The target is an ArsR family transcriptional regulator from Nitratireductor.

Target sequence: MNEADIFKALADPTRRQMLERLSGGERNATELREGLAMSQPAVSQHIAVLRGAGLIEEEKSGRQMRYRIRADGMAPVVDWLTRYRGFWPERVERLKTLLREMDQ

Starting binder sequence: SEFDKKFKKVFLELFKQINDDDDDPSLKKAKKRLFTAFLEFLAAVIEYILNGGDEEDEEEVEEKQKNFLDAMEEFVEEIIKKRKKKKKQ

Here is the predicted structure of the unmutated complex.
């Protein structure tokens, strides 16, 4: 996964909230939906985006899928942040392009 | 740079431990604070870029960056403390 896929996944505040919930431990889809004003299919679509970006992983537990943060999933963003501190003006234009592609 | 390498090392340590079942409540709290501050910083950077770098978003990026760095310092302090306890045992 590259940083562009991760930034696209994190551009949505709902997906960020779901990741914050997972920082407190593994959860199933019902637990991730709790308190969100959205349908279960919408939650499942957000989960698929997070999984496709490599940010979470799933494990079958009985008849349920449980999700957790993938330990290596943020590595491309961490690498980007180290370059950001030294290359901010150049990286702003590149990142703007990537983020606009996500919204188009 | 040597700073960039240390910065990356601290974050990789967080992610290696993010799914661990911690025995130390203060370390658990520091990990959650750092993860939350990291996501808020990224969100501010994303908004800054999407809005063309306006002044309000720039101020938020600076605030979230400061909070993120504060959370990193706390996490590093907890890691150092945990390592001292382990050595004394």
């Amino acid at each position: 996964m590259n940083e562009a896929d991760i930034f696209k996944a994190l551009a949505d505040p709902t997906r960020r909230q779901m990741l914050e919930r997972l920082s407190g431990g593994e959860r199933n889809a019902t637990e991730l939906r709790e308190g969100l004003a959205m349908s279960q299919p919408a939650v499942s679509q957000h989960i698929a985006v997070l999984r496709g970006a490599g940010l979470i992983e799933e494990e079958k537990s009985g008849r349920q899928m449980r999700y957790r943060i993938r330990a290596d999933g943020m590595a491309p963003v961490v690498d980007w942040l180290t370059r950001y501190r030294g290359f901010w003006p150049e990286r702003v234009e590149r990142l703007k392009t990537l983020l606009r592609e996500m919204d188009q | 740079s040597e700073f960039d390498k240390k910065f990356k090392k601290v974050f990789l340590e967080l992610f290696k431990q993010i799914n661990d079942d911690d025995d130390d409540p203060s370390l658990k709290k520091a990990k959650k604070r750092l993860f939350t501050a990291f996501l808020e910083f990224l969100a501010a950077v994303i908004e800054y870029i999407l809005n063309g770098g306006d002044e309000e978003d720039e101020e938020e990026v600076e605030e979230k960056q400061k909070n993120f760095l504060d959370a990193m310092e706390e996490f590093v302090e907890e890691i150092i403390k945990k390592r001292k306890k382990k050595k004394k045992q």

Every structure and every effect on binding described here is computed, not measured.

The first step introduces Leu39Arg/Leu50Ile into the binder, and the result ranks worse than the starting design, which remains the parent sequence, the best design so far. Leu39, in the binder's second helix, lies against target Leu10 and Leu19. Arginine gives up both for a salt bridge with target Glu20, and binder Asn19 loses its hydrogen bond to the backbone of target Ile69. Position 50 makes no lasting contact either way. The charge pair probably cannot repay the lost hydrophobic packing.

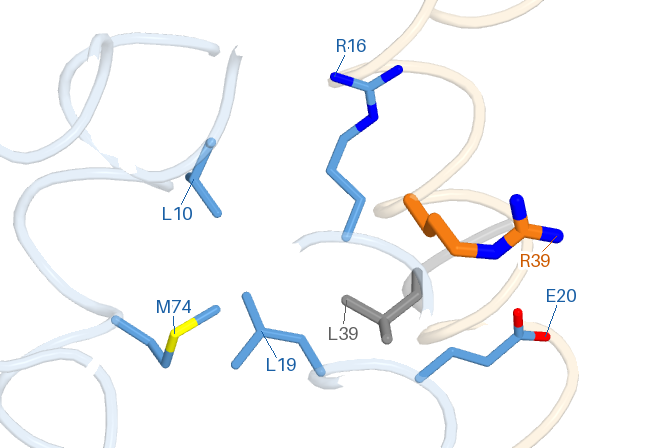
Leu39Arg is shown with the old side chain in gray, the new one in orange, and target Leu10, Arg16, Leu19, Glu20 and Met74 in blue. The close-ups each come from a single predicted structure, whose polar contacts are dashed; the text counts only contacts that most of the models share.

With Phe3Leu/Leu12Val/Phe35Thr/Ile46Leu, computed binding goes down. Phe35, also in the binder's second helix, spans target Leu19, Ser23, Ile69 and Met74, whereas the small, polar threonine reaches only Ser23. Leucine at 46 keeps target Phe7 but loses Leu10 and Ala11, and binder residue 3 moves from target Arg85 to Val92. Reduced hydrophobic coverage is a plausible cause, though no mutation is tested alone.

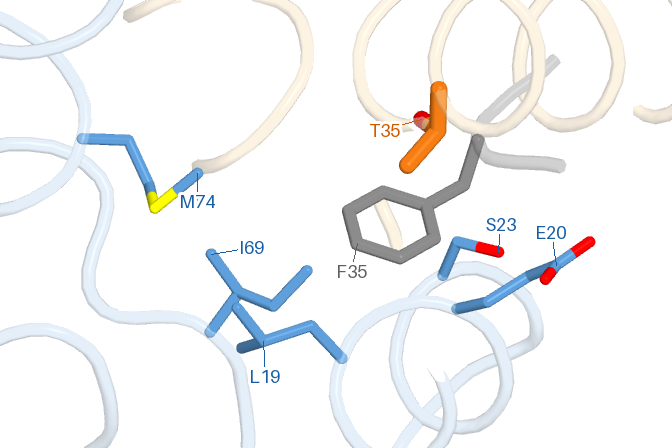
Phe35Thr is shown beside target Leu19, Glu20, Ser23, Ile69 and Met74.

Thr36Ser/Leu39Ala ranks far worse than the parent sequence. Threonine and serine at 36 both just graze target Glu20, so suspicion falls on 39, where alanine is too short to reach target Leu10 and Leu19. Arginine also lost this patch, and alanine offers no salt bridge in return, which may explain the larger drop.

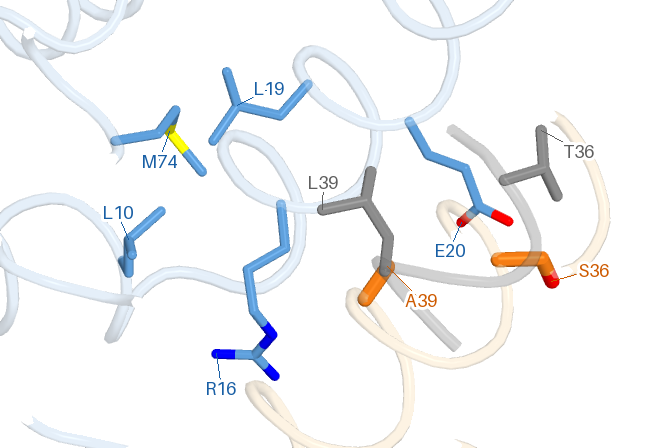
Leu39Ala and Thr36Ser appear with target Leu10, Arg16, Leu19, Glu20 and Met74.

Phe3His/Ile46Met leaves computed binding about level, and the parent sequence stays. In the binder's first helix, residue 3 exchanges contact with target Arg85 for a hydrogen bond to the backbone of target Phe87. Methionine at 46 holds target Phe7 but lets go of Leu10 and Ala11. The binder also shifts on the target, and the gains and losses may simply cancel.

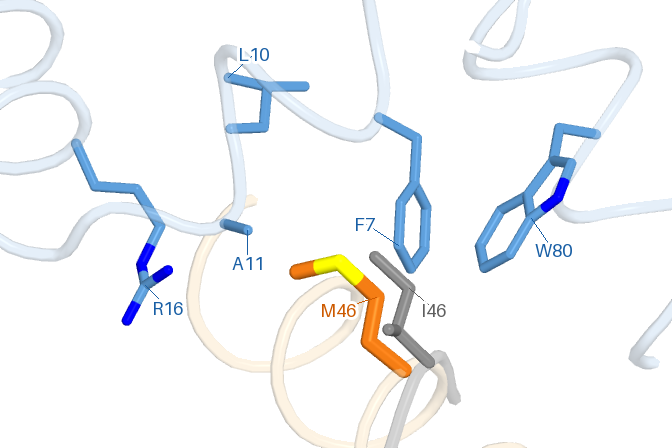
Ile46Met is shown with target Phe7, Leu10, Ala11, Arg16 and Trp80, the old binder overlaid on the new pose.

The next step, Ile46Met/Val61Ala, ranks about the same and is not kept. This time binder Met46 reaches target Phe7 and Leu10, missing only Ala11. In the binder's third helix, Ala61 meets target Phe87, where valine had no stable partner. Two level results suggest that position 46 tolerates a flexible hydrophobic side chain.

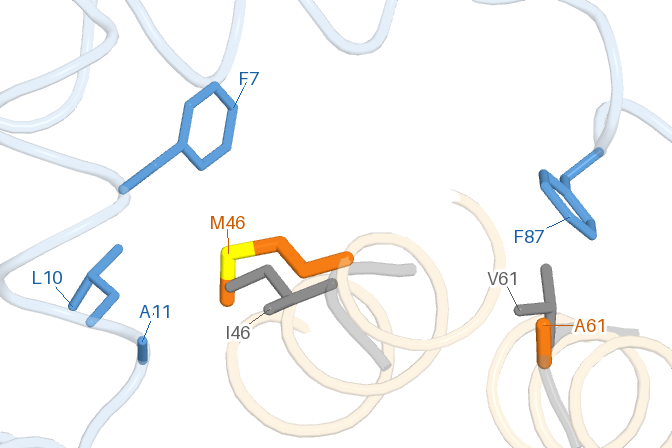
An overlay shows Ile46Met and Val61Ala with target Phe7, Leu10, Ala11 and Phe87.

By the model, Phe3Met/Leu12Ile/Phe35Trp/Tyr48His is about as likely to bind as the parent sequence, which is retained. Tryptophan at 35 preserves the phenylalanine's contacts, adds target Glu20 and forms a hydrogen bond to the backbone of target Leu19. Binder His48 gains a hydrogen bond with target Tyr84. The site around position 35 seems to have room for a larger ring, but extra contacts need not raise predicted affinity.

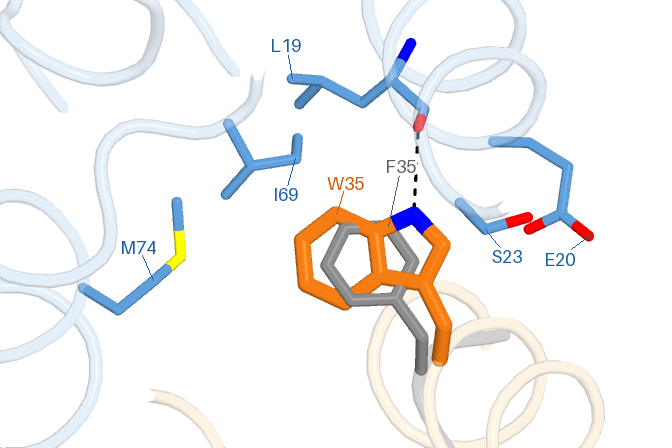
Phe35Trp is overlaid among target Leu19, Glu20, Ser23, Ile69 and Met74.

Phe11Arg/Phe35Leu lowers computed binding. Arginine at 11, in the first helix, keeps the contact with target Val78 and forms a salt bridge with target Asp79. However, the binder shifts and its Lys8 loses a bridge to that same aspartate, so one charge pair merely replaces another. Leucine at 35 retains target Ser23 and Ile69 but loses Leu19 and Met74, a reduction in coverage that may contribute to the decline.

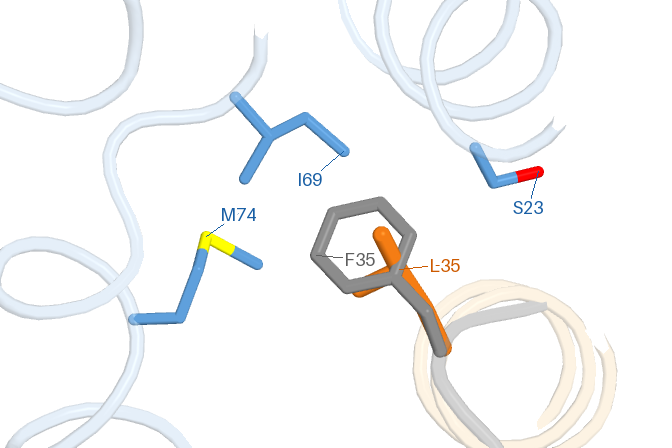
An overlay shows Phe35Leu near target Ser23, Ile69 and Met74.

The design carrying Phe7Glu/Phe15Lys/Leu50Ile/Leu69Tyr ranks worse. Two rings on the binder's first helix become charged, and each finds a partner: Glu7 pairs with target Arg85, and Lys15 with target Asp72. Meanwhile the binder moves, residue 15 loses target Met74, and the new tyrosine only brushes target Arg85. Charged groups pay a price for shedding water, so these bridges are probably worth less than the nonpolar surface they replace.

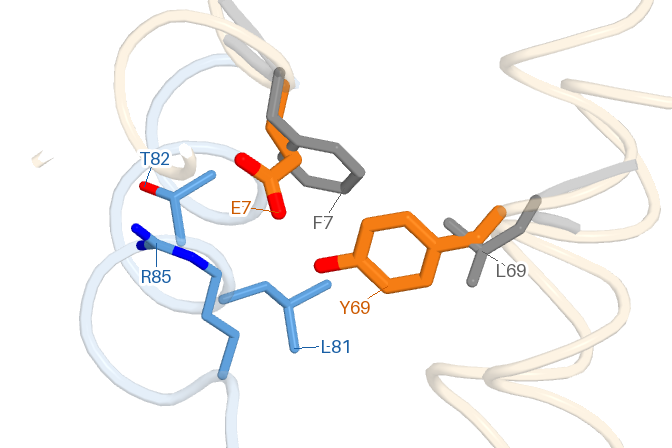
Phe7Glu and Leu69Tyr are drawn with target Leu81, Thr82 and Arg85.

Asp4Arg/Ile49Phe makes little difference to computed binding and is set aside. Arginine at 4 stays against target Thr82 and adds a hydrogen bond to its backbone. Phenylalanine at 49 reaches target Trp80, where isoleucine had no regular contact. Binder Phe35 loses target Met74, however, which may offset these gains.

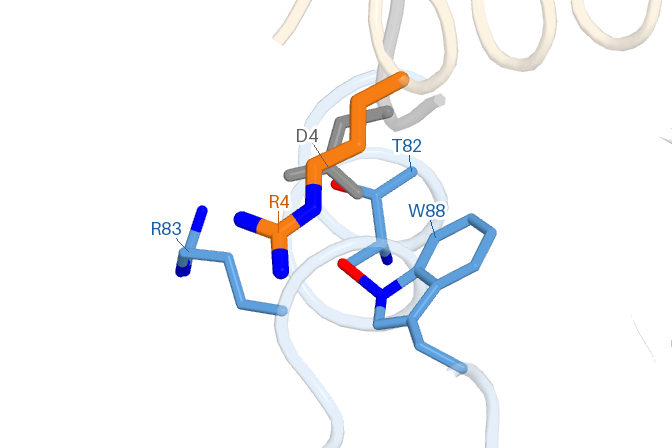
Asp4Arg appears in an overlay with target Thr82, Arg83 and Trp88.

Phe11Ile/Val61Ala ranks better and becomes the parent sequence. Isoleucine at 11 rests on target Val78, as phenylalanine did, and alanine at 61 again finds target Phe87. Binder Phe38 moves from target Val77 to Val78, and binder Val45 gains target Tyr84. A more compact hydrophobic residue at 11 may let the helices settle more favorably. Val61Ala brought no gain alongside Ile46Met, which hints at a role for Phe11Ile without isolating it.

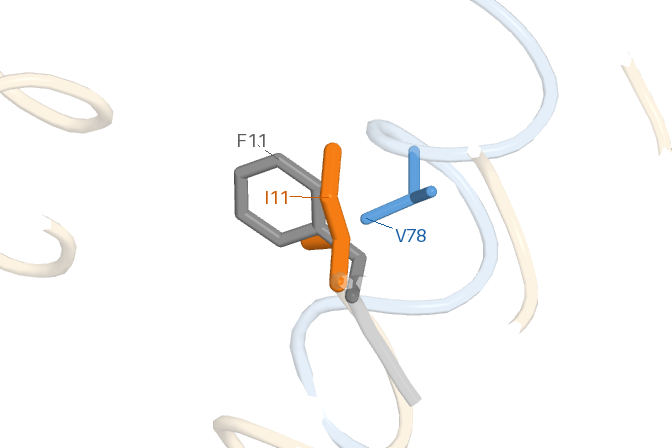
An overlay shows Phe11Ile next to target Val78.

Adding Thr36Lys/Leu42Lys makes the binder far less likely to bind, by the model. Lysine at 36 adds a salt bridge to an existing contact with target Glu20. Leu42, midway along the binder's second helix, lies against target Val77 and Leu81, and its replacement sits among target Leu10, Val77 and Trp80. Burying a charge among these nonpolar side chains is the likeliest cost.

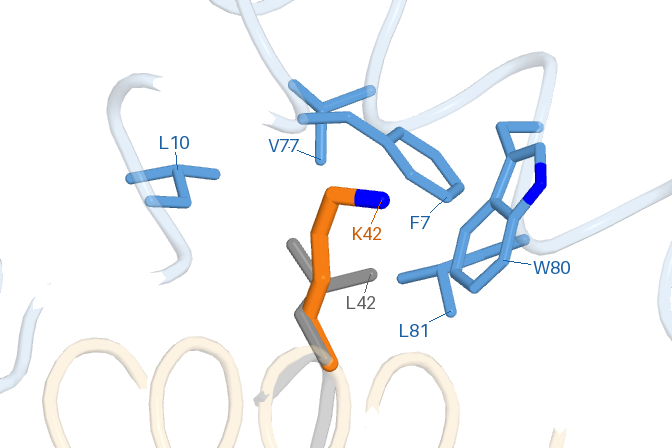
Leu42Lys is shown among target Phe7, Leu10, Val77, Trp80 and Leu81.

With Ala43Ile/Val76Ala, computed binding goes up, and both mutations join the parent sequence. Alanine at 43 touched only target Arg16, while isoleucine extends to target Leu10 as well. Binder Ile46 gains target Trp80, although binder Leu39 loses target Leu19. In the third helix, shortening residue 76 removes its contacts with target Leu98 and Met102. Fuller hydrophobic packing around 43 is thus the more natural explanation, but the two mutations are not separated.

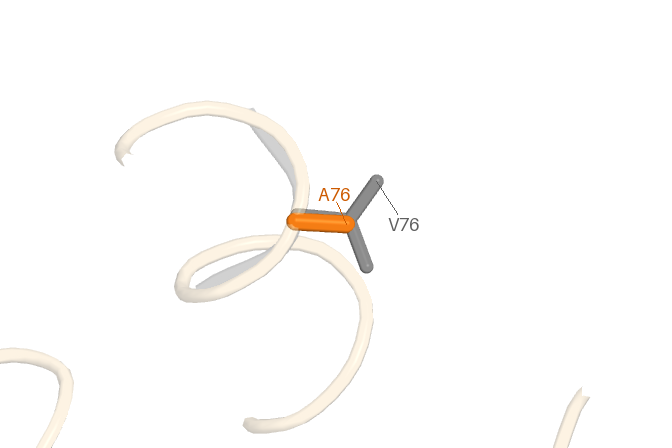
Val76Ala is shown in an overlay, with no target residue near enough to draw.

Phe7Leu/Phe35Tyr/Glu58His/Glu62Asp ranks far worse than the updated parent sequence. Leucine at 7 keeps target Thr82 and adds Trp88. Tyrosine at 35 covers much the same site as phenylalanine, trading target Glu20 for Met74. Binder His58 now meets target Phe87, which binder Asp62 only skims. These contacts do not explain so large a fall.

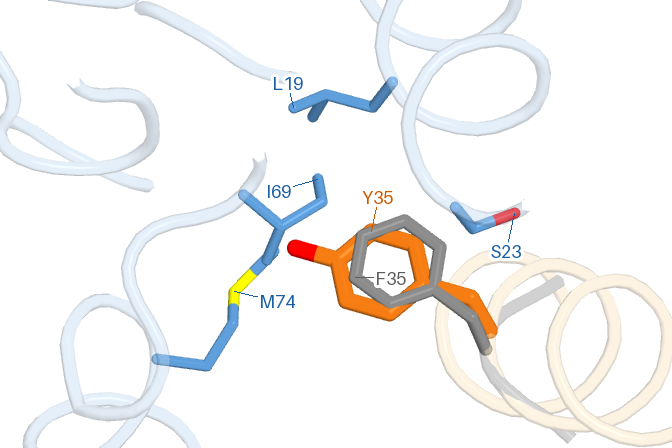
Phe35Tyr is overlaid beside target Leu19, Ser23, Ile69 and Met74.

Phe35Met/Phe38Ser sends computed binding sharply down. Binder Phe35 covered target Leu19, Glu20, Ser23 and Ile69, and methionine retains only Ser23. One helical turn along, binder Phe38 lay against target Val78 and Leu81, whereas serine scarcely reaches Leu81. Removing two neighboring rings probably leaves a broad stretch of hydrophobic target surface poorly covered.

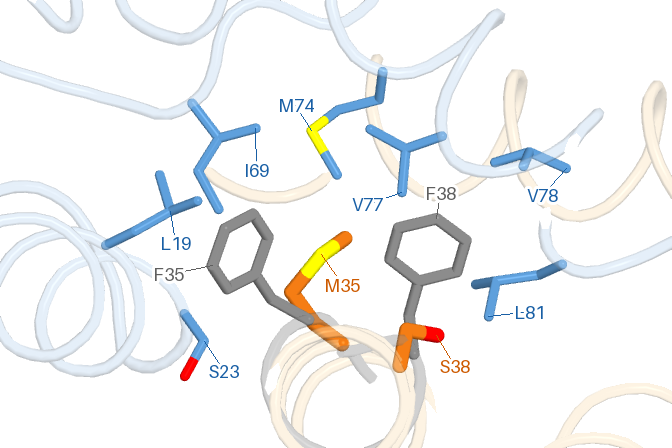
Phe35Met and Phe38Ser appear with target Leu19, Ser23, Ile69, Met74, Val77, Val78 and Leu81.

After Ile18Pro/Phe35Ile/Glu62Leu/Leu69Lys, the model finds the design less likely to bind. In the loop following the binder's first helix, residue 18 leaves target Ser23 and Ile69 for Gly24 and Gly25, and binder Asn19 loses its hold on target Arg68 and the Ile69 backbone. Proline's restricted geometry may redirect this loop. Isoleucine at 35 keeps only target Glu20, and a new contact between binder Leu62 and target Phe87 apparently does not compensate.

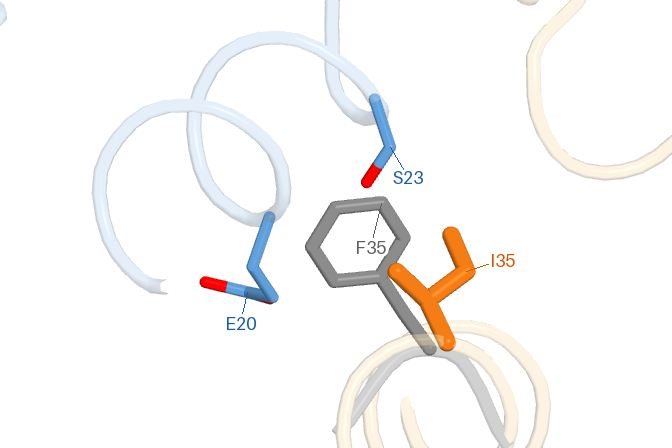
An overlay shows Phe35Ile with target Glu20 and Ser23.

Phe3Gln/Phe15Ile/Phe35Glu/Phe41Asp ranks far worse, and the model cannot place the binder reliably, so its new contacts are unknown. In the parent sequence, Phe15 covers target Ile69, Met74 and Val78, Phe35 lies by target Leu19 and Ile69, and Phe41 meets target Leu81. Putting carboxylates at 35 and 41 would be expected to disrupt such nonpolar packing.

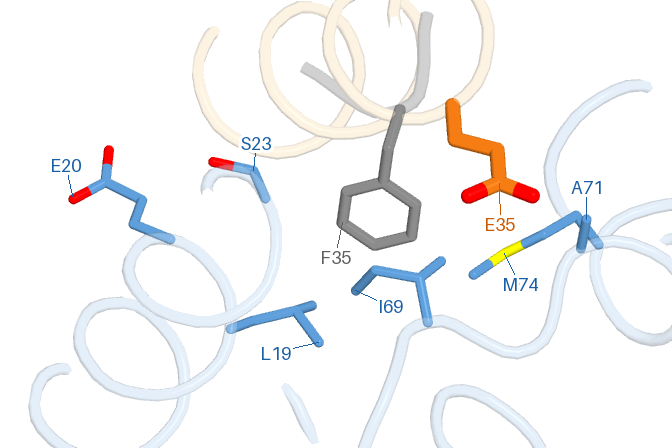
Phe35Glu is drawn with target Leu19, Glu20, Ser23, Ile69, Ala71 and Met74.

Asp4Pro/Phe7Met/Val45Ala/Lys66Ala raises computed binding and is carried forward. Proline at 4 adds target Trp88 to the light contact aspartate made with Thr82, now a firmer one, and it sits near the start of a helix, where proline is most easily tolerated. Methionine at 7 keeps target Thr82 and gains Leu81. Alanine at 45 stays on target Trp80 while exchanging Leu81 for Tyr84, and position 66 makes no lasting contact. Binder Glu2 also gains a salt bridge with target Lys96. A closer overall fit is plausible, but the credit belongs to the set.

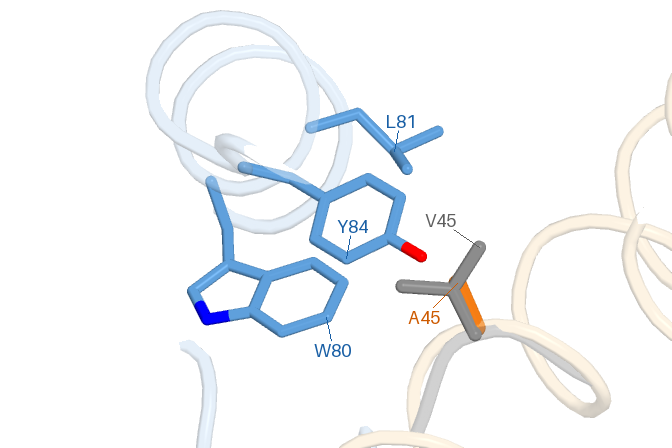
Val45Ala is overlaid beside target Trp80, Leu81 and Tyr84.

This design is the best overall. It carries Asp4Pro/Phe7Met/Phe11Ile/Ala43Ile/Val45Ala/Val61Ala/Lys66Ala/Val76Ala, ranks far better than the start, and has a confidently predicted interface.

Final binder sequence: SEFPKKMKKVILELFKQINDDDDDPSLKKAKKRLFTAFLEFLIAAIEYILNGGDEEDEEEAEEKQANFLDAMEEFAEEIIKKRKKKKKQ

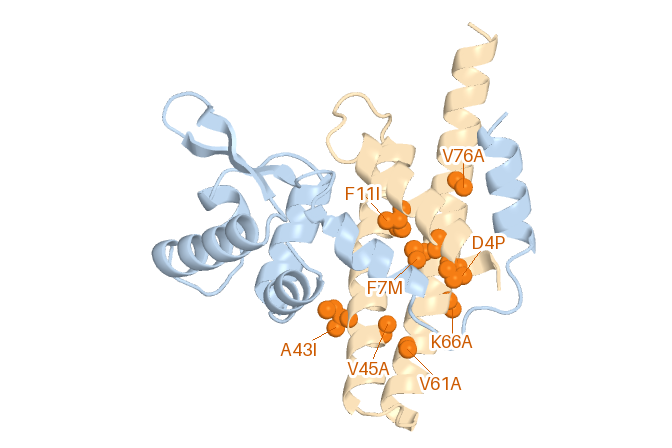
The whole final complex shows the target in pale blue and the binder in pale orange, with side chains that differ from the start as orange spheres.

The predictions favor a binder whose second helix presents a continuous hydrophobic face. That means Phe35 against target Leu19, Ser23 and Ile69, Phe38 and Phe41 around target Leu81, Leu42 by target Val77 and Trp80, and Leu39 and Ile43 at target Leu10. Position 35 appears to need a large, mostly nonpolar ring: only the design with tryptophan holds level, although every replacement comes with other mutations. Position 46 accepts isoleucine or methionine, and alanine suffices at 45.

On the binder's first helix and loop, the favored design has Pro4, medium-sized hydrophobic residues at 7 and 11, Phe15 and Ile18 against target Ile69, and Asn19 bonded to that residue's backbone. Its third helix runs along target Phe87 to Met102, where binder Ala76 now touches Leu98 and Met102. Salt bridges to target Asp79, Arg94, Lys96, Glu101 and Asp103 accompany this packing, though their individual value is untested.

The predictions argue against designs that shrink binder positions 35, 38 or 39, put proline at 18, or bring charge into the hydrophobic face, especially at 42. Every step that trades a hydrophobic interface residue for a salt bridge ranks worse, so the model favors keeping the nonpolar surface intact and adjusting the size of its side chains.